Engineer: The target is a calcium-binding protein from Chloroflexota, with this sequence: MKPIPEDKAREERIGEITADANDIEEIMMGWFAYLDDSIVFPFEAECIEQEQISPLRKGEKVTALELLSEEDSRNDFFVLIEWSGRKMGVPLAQLKPLKVSKETKQAIEDWQYWKARGYEF

The starting design is a 93-residue minibinder: MLKRRFIMSFEEFKEGDRTKLKYRYTFFDDDDKSFLAQLTYIADVETGEVVLSDASNNPPEGYSKVKEISEEDLEILKKLALEFSKIILDRYQ

Structure prediction before any mutation:
Amino acid sequence: MKPIPEDKAREERIGEITADANDIEEIMMGWFAYLDDSIVFPFEAECIEQEQISPLRKGEKVTALELLSEEDSRNDFFVLIEWSGRKMGVPLAQLKPLKVSKETKQAIEDWQYWKARGYEF
Amino acid sequence: MLKRRFIMSFEEFKEGDRTKLKYRYTFFDDDDKSFLAQLTYIADVETGEVVLSDASNNPPEGYSKVKEISEEDLEILKKLALEFSKIILDRYQ
């Protein structure tokens, strides 16, 4: 799989997000602060990528309810959804936001870009 | 009605020629976000068998709030995690 092209504007924001970070935890905290500040919940979304840790299939629509802070070990960000009567976390990166503000859309796309570039914590 | 939320993680591994899936569930109280339990299920992709491997009310490092749950509540969480593991296994392909 070829890497996606570099996006200078996203790289500049990522540099600000991770500024002064000295370790993995600080990088995660910077990203959490950016995403938490920029994403307005709830928002409607569509699954664009199947993940093994998620029941969602491409095209399924869900409402994202909040950004989760209690993350389990994958170096990922999750959002809470309600699916089949259950409240569960799914990867933020698998969701395309629908009819959201420019700021919310940019934040989610910046995270998807991070993942697509293969950057890690 | 039990108010909880969960996050899961997943690891695929091999035992001989068999593919196994390890599902780890972390359950939290939906209202105050306290840690409730962490449960691990192992699924055999070929047979569809799903078995409980571990259950703990002791949080991993990094969780500051813990809520005690009864044995009855723990069995409810085990059942929910088992049902969900079977759903995910069915979607595994």

What does the site look like?

Analyst: All the structures and outcomes here are computed, and none is measured in an assay. The binder's first strand pairs with a target strand, through backbone hydrogen bonds from binder F6 to target K87 and G89. The binder's helix lays F84, I87 and I88 across a patch formed by target P55, W83 and M88. Charged target residues, including E66, R86 and K87, surround these contacts.

Engineer: With that as the parent sequence, does E83Y reduce the binder's affinity?

Analyst: Yes, predicted affinity falls sharply. Binder E83, on the helix, forms a salt bridge with target R86, and with tyrosine the binder cannot be placed reliably. Losing the negative charge beside that arginine is the likely cause.

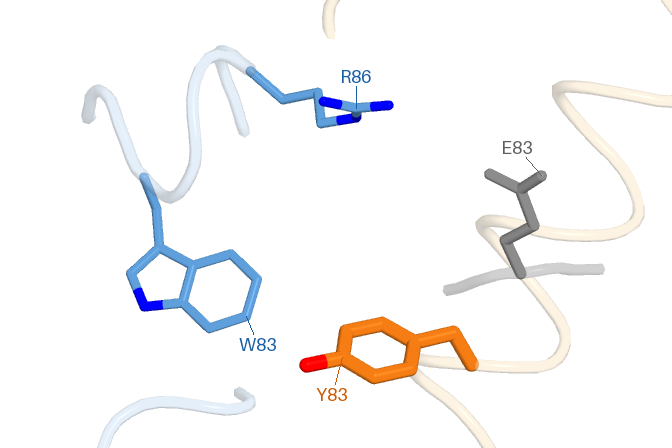
E83Y near target W83 and R86, with the old side chain gray, the new one orange and target residues blue. The close-ups each come from a single predicted structure, whose polar contacts are dashed; some don't hold up in repeat predictions, and the text doesn't count them.

Engineer: So if I introduce K33Y, does binding go down?

Analyst: Yes, it is predicted to drop. Binder K33, on the third strand, only grazes target E66 and E70, yet the tyrosine design has no dependable bound arrangement. Such faint contacts don't explain the loss.

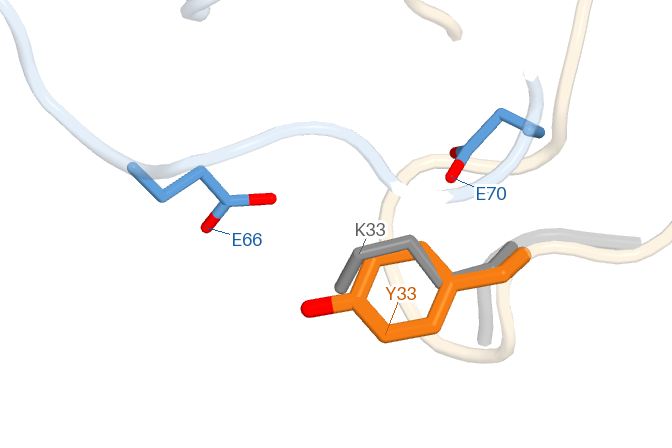
K33Y laid onto the parent's pose, beside target E66 and E70.

Engineer: Does D30G compromise recognition of the target?

Analyst: Yes, modelled recognition is badly compromised. Binder D30 sits in a loop, resting against target K87 and forming a salt bridge with it. With glycine, no convincing complex emerges. Glycine removes the side chain and may also loosen the loop, and either could matter.

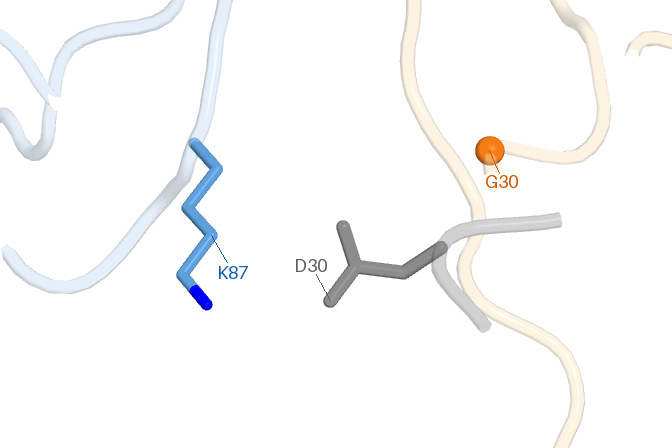
D30G beside target K87.

Engineer: Can R91L be regarded as beneficial for engaging the target?

Analyst: No, it is predicted to be very detrimental. From the helix, binder R91 hydrogen-bonds to the backbone of target P55, lies against P55 and the like-charged R57, and forms a salt bridge with E60. Leucine can make neither polar link, which may be why this design's placement becomes uncertain.

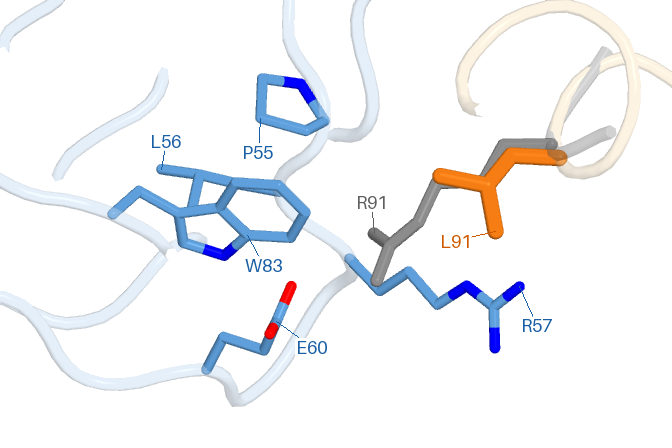
R91L laid onto the parent's pose, among target P55, L56, R57, E60 and W83.

Engineer: In which direction does K33Q push binding?

Analyst: Nowhere; predicted binding stays put. Glutamine settles against target E70, where lysine only brushed E66 and E70. The positive charge therefore seems dispensable, and the parent sequence stays as it is.

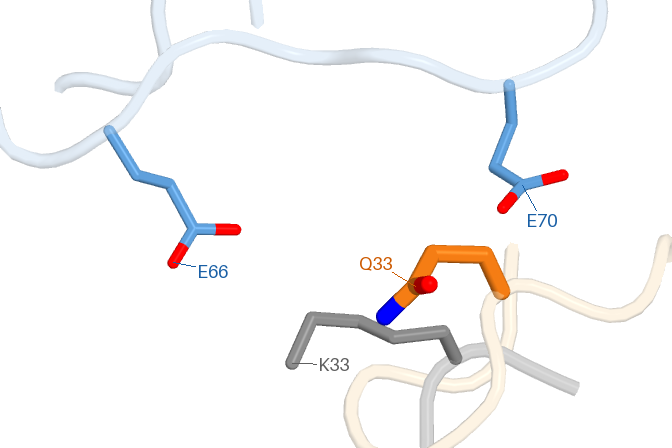
K33Q with target E66 and E70.

Engineer: Does L80D on the binder reduce its affinity?

Analyst: No, it raises predicted affinity greatly. The leucine, on the helix, has no lasting contact with the target, whereas aspartate forms a salt bridge with target R86, joining binder E83. Trading an idle hydrophobic group for negative charge near that arginine plausibly accounts for the gain. This design becomes the parent sequence.

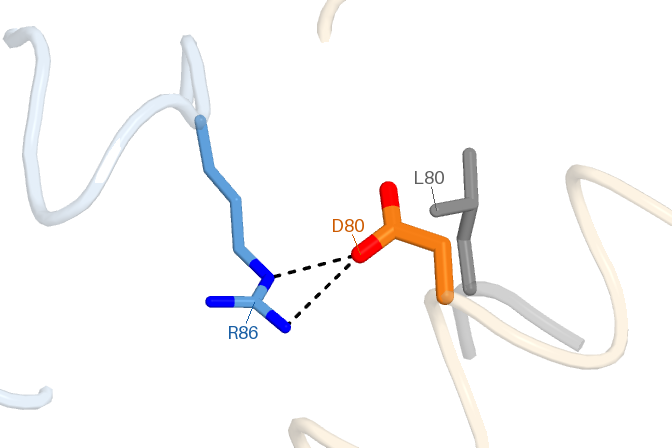
Binder L80D beside target R86.

Engineer: So if I introduce F6I, does binding go down?

Analyst: Yes, computed binding drops. Isoleucine keeps the first strand's backbone hydrogen bonds to target K87 and G89 and still lies against target R86 and M88. Binder M8 even gains contact with target M88. The contacts don't explain the drop, though a flat ring may fit this surface better than a smaller, branched side chain.

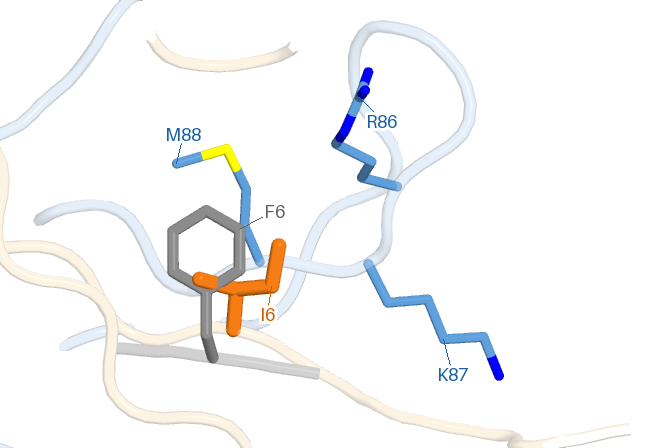
F6I against target R86, K87 and M88.

Engineer: Does R5L compromise recognition?

Analyst: No, predicted recognition is unaffected. Leucine at this first-strand position keeps the packing against target L80 and K87 but loses the salt bridge to target E66. Binder K33 picks up that bridge, which may compensate. The parent sequence keeps R5.

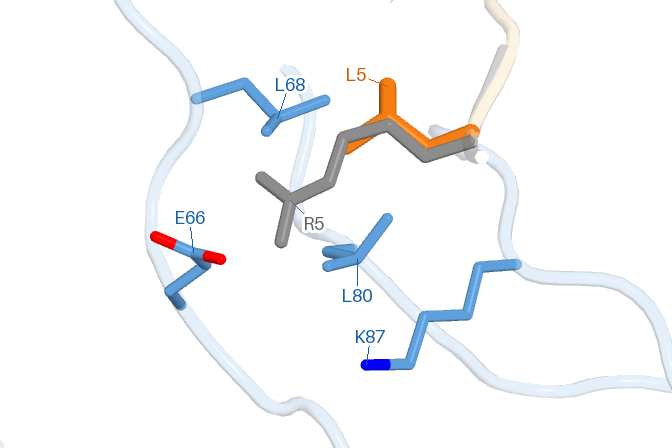
R5L among target E66, L68, L80 and K87.

Engineer: Can I88M be regarded as beneficial?

Analyst: Yes, it is predicted to benefit binding. On the binder's helix, isoleucine contacts target P55, while methionine reaches both S54 and P55. Its longer, flexible side chain probably follows this target loop more closely. The replacement joins L80D in the parent sequence.

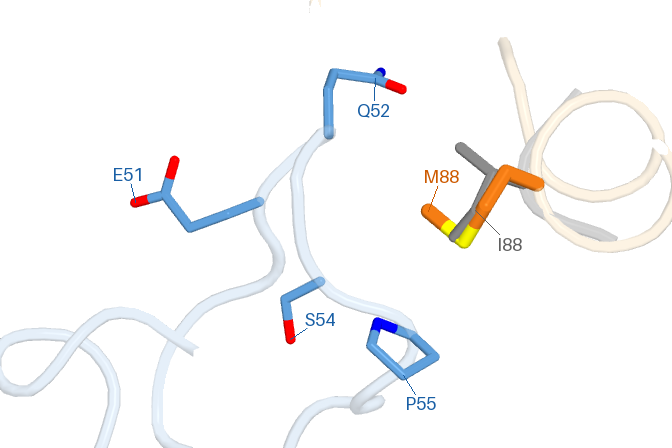
I88M beside target E51, Q52, S54 and P55.

Engineer: In which direction does M88Q on the binder push binding?

Analyst: Downward, in the prediction. Glutamine gives up the packing against target S54 and P55 and only skims P55 and W83, although binder I7 gains contact with target F78. Glutamine is about as long as methionine, so nonpolar character appears to matter here. Methionine stays.

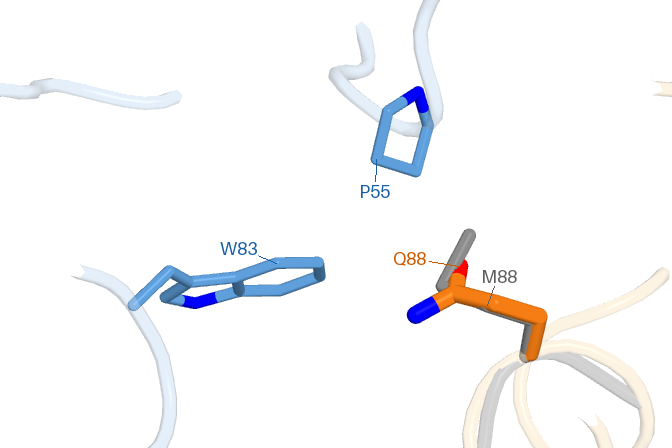
Binder M88Q near target P55 and W83, with the old binder laid onto the new pose.

Engineer: Does R4Y reduce affinity?

Analyst: No, it leaves expected affinity as is. Arginine and tyrosine at this first-strand position both make only glancing contact with target K87, so there seems little to gain or lose.

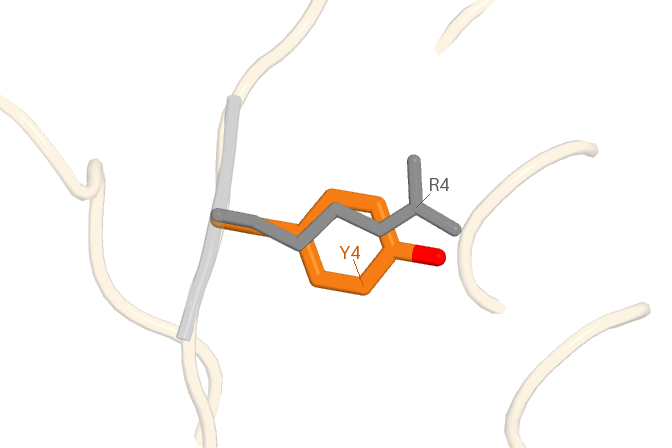
R4Y, with no target residue near enough to be drawn.

Engineer: So if I introduce F28W, does binding go down?

Analyst: No, modelled binding holds steady. In this parent, binder F28 on the second strand has no persistent target contact. The larger tryptophan reaches target D72, and binder I7 meets target F78, but the added contacts bring no clear advantage.

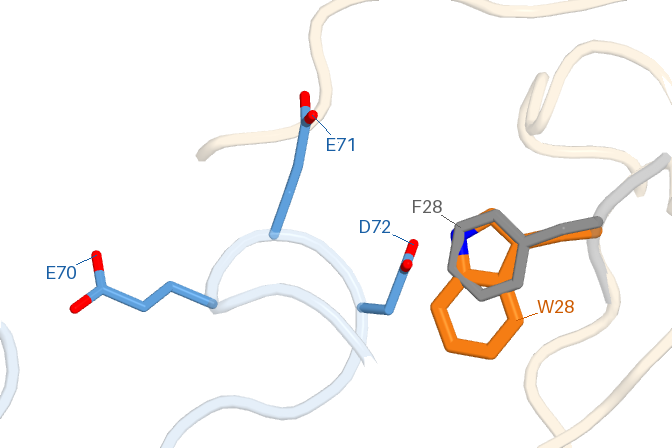
F28W near target E70, E71 and D72.

Engineer: Does F84M compromise recognition?

Analyst: No, computed recognition is essentially unaffected. From the helix, methionine covers target P55, W83 and M88 as phenylalanine does, but misses R86. Elsewhere, binder D80 loses its bridge to target R86, and binder R91 leaves target W83. In exchange, binder Y63 hydrogen-bonds to the backbone of target E71, and binder M88 meets target Q52. These shifts may cancel out, and F84 is retained.

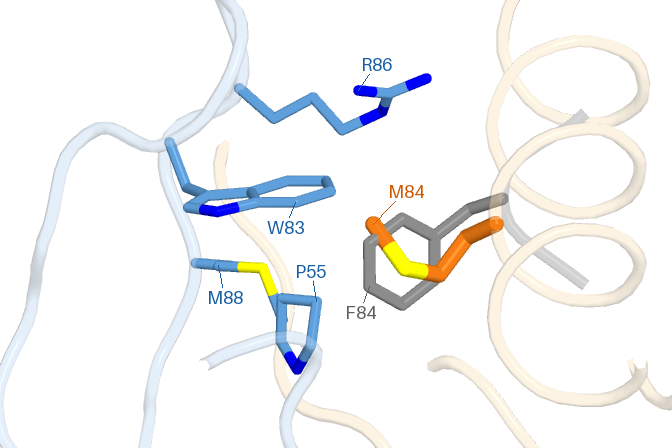
F84M against target P55, W83, R86 and M88.

Engineer: Can R91L be regarded as beneficial in the current parent sequence?

Analyst: No, here it is predicted to be inconsequential. Arginine hydrogen-bonds to the backbone of target P55 and lies against W83 and the like-charged R57; leucine simply rests on P55. The same replacement is very costly in the starting design, so L80D and I88M together may make the interface less reliant on this arginine. R91 stays.

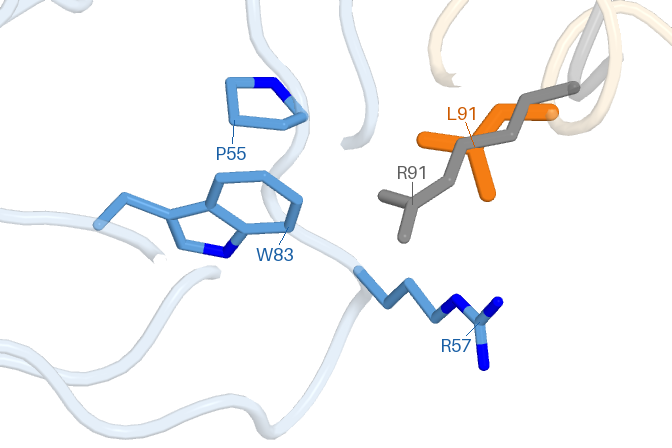
R91L near target P55, R57 and W83.

Engineer: In which direction does D30Q push binding?

Analyst: Nowhere much, by the prediction. The binder loop loses its salt bridge to target K87, which glutamine hardly reaches. This parent apparently manages without that bridge.

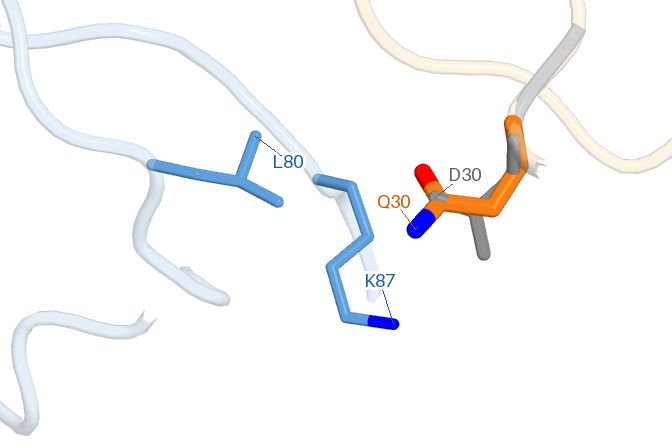
D30Q near target L80 and K87.

Engineer: Does D30N reduce affinity?

Analyst: No, predicted affinity is about the same. Asparagine resembles aspartate without the charge, and it trades the salt bridge for faint contact with target L80 and K87. That again suggests the charge is optional here.

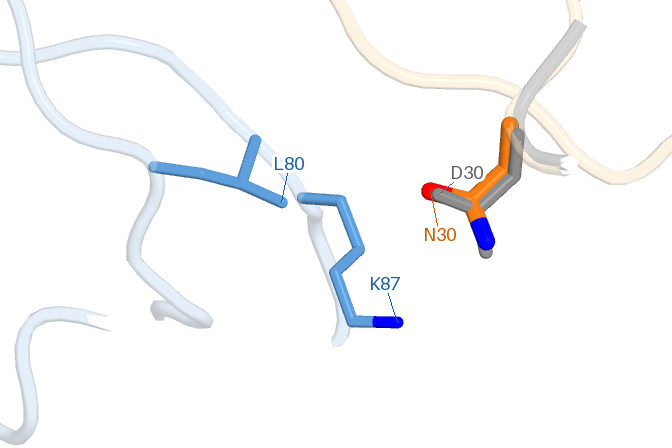
D30N near target L80 and K87.

Engineer: So if I introduce D80E, does binding go down?

Analyst: No, it is expected to hold steady. The longer glutamate only grazes target R86, where aspartate forms a salt bridge. The advantage over leucine may therefore come from nearby negative charge, or polarity in general, more than from one exact pairing. D80 stays.

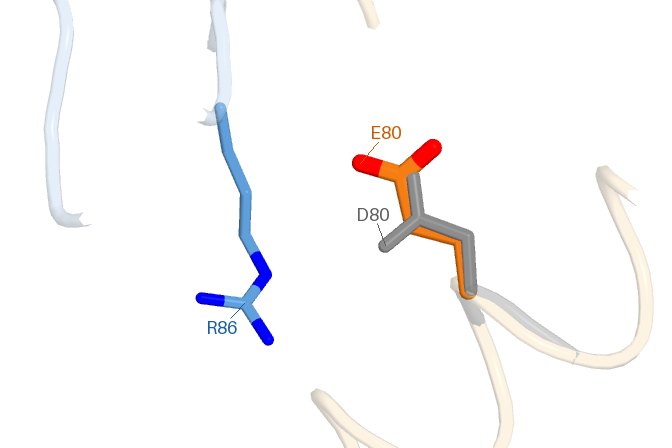
D80E beside target R86.

Engineer: Does D30L compromise recognition?

Analyst: No, modelled recognition is unaffected. Leucine lies against target K87 without a salt bridge, while binder K33 gains one to target E66. Tolerance of these uncharged side chains hints that glycine's problem is flexibility. However, D30G belongs to the starting design, so the different parent could also explain it.

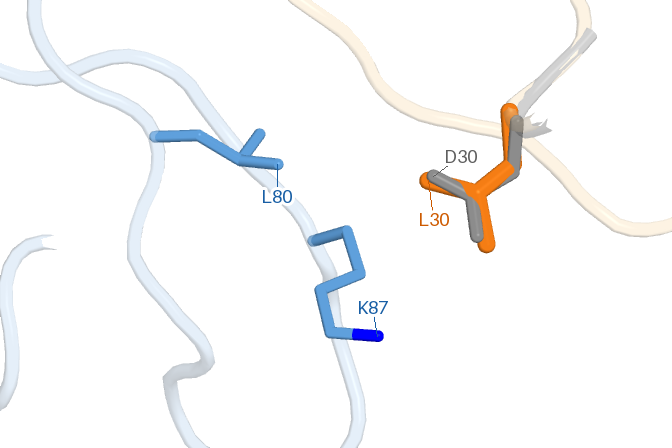
D30L near target L80 and K87.

Engineer: Can K33H be regarded as beneficial?

Analyst: No, its predicted effect is negligible. A slight contact with target E66 gives way to an equally slight one with E70, and binder Y63 gains a hydrogen bond to target D72. The parent sequence is unchanged.

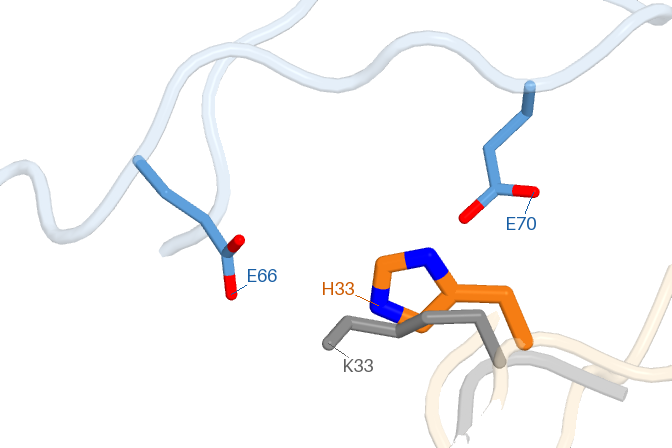
K33H with target E66 and E70.

Engineer: Which design comes out best overall?

Analyst: The one carrying L80D and I88M, which has a confidently modelled interface and is predicted to bind far better than the start. Its sequence is: MLKRRFIMSFEEFKEGDRTKLKYRYTFFDDDDKSFLAQLTYIADVETGEVVLSDASNNPPEGYSKVKEISEEDLEILKKDALEFSKIMLDRYQ

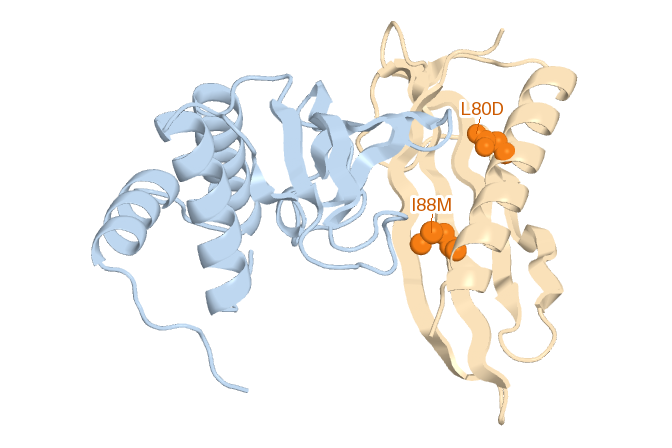
The whole final complex, with the target pale blue, the binder pale orange and the side chains changed by L80D and I88M as orange spheres.

Engineer: What does this target want from a binder?

Analyst: The predictions favor a strand paired with the backbone of target K87 and G89, with phenylalanine preferred over isoleucine at binder position 6. Along that strand, binder I7, M8 and F10 lie against target L68, I53 and Q52 respectively. On the helix, the predictions favor acidic residues at binder positions 80 and 83, facing target R86. They also favor nonpolar cover for the patch around target P55 and W83: phenylalanine or methionine at binder position 84 and methionine at 88, alongside I87.

The binder replacements they disfavor are tyrosine at 83 or 33, glutamine at 88 and glycine at 30. Binder R91 is worth keeping, since leucine is tolerated there only in the improved parent. Binder positions 4, 5 and 28 accept the replacements tried, as do 30 and 33 apart from those exceptions, but none offers a predicted gain.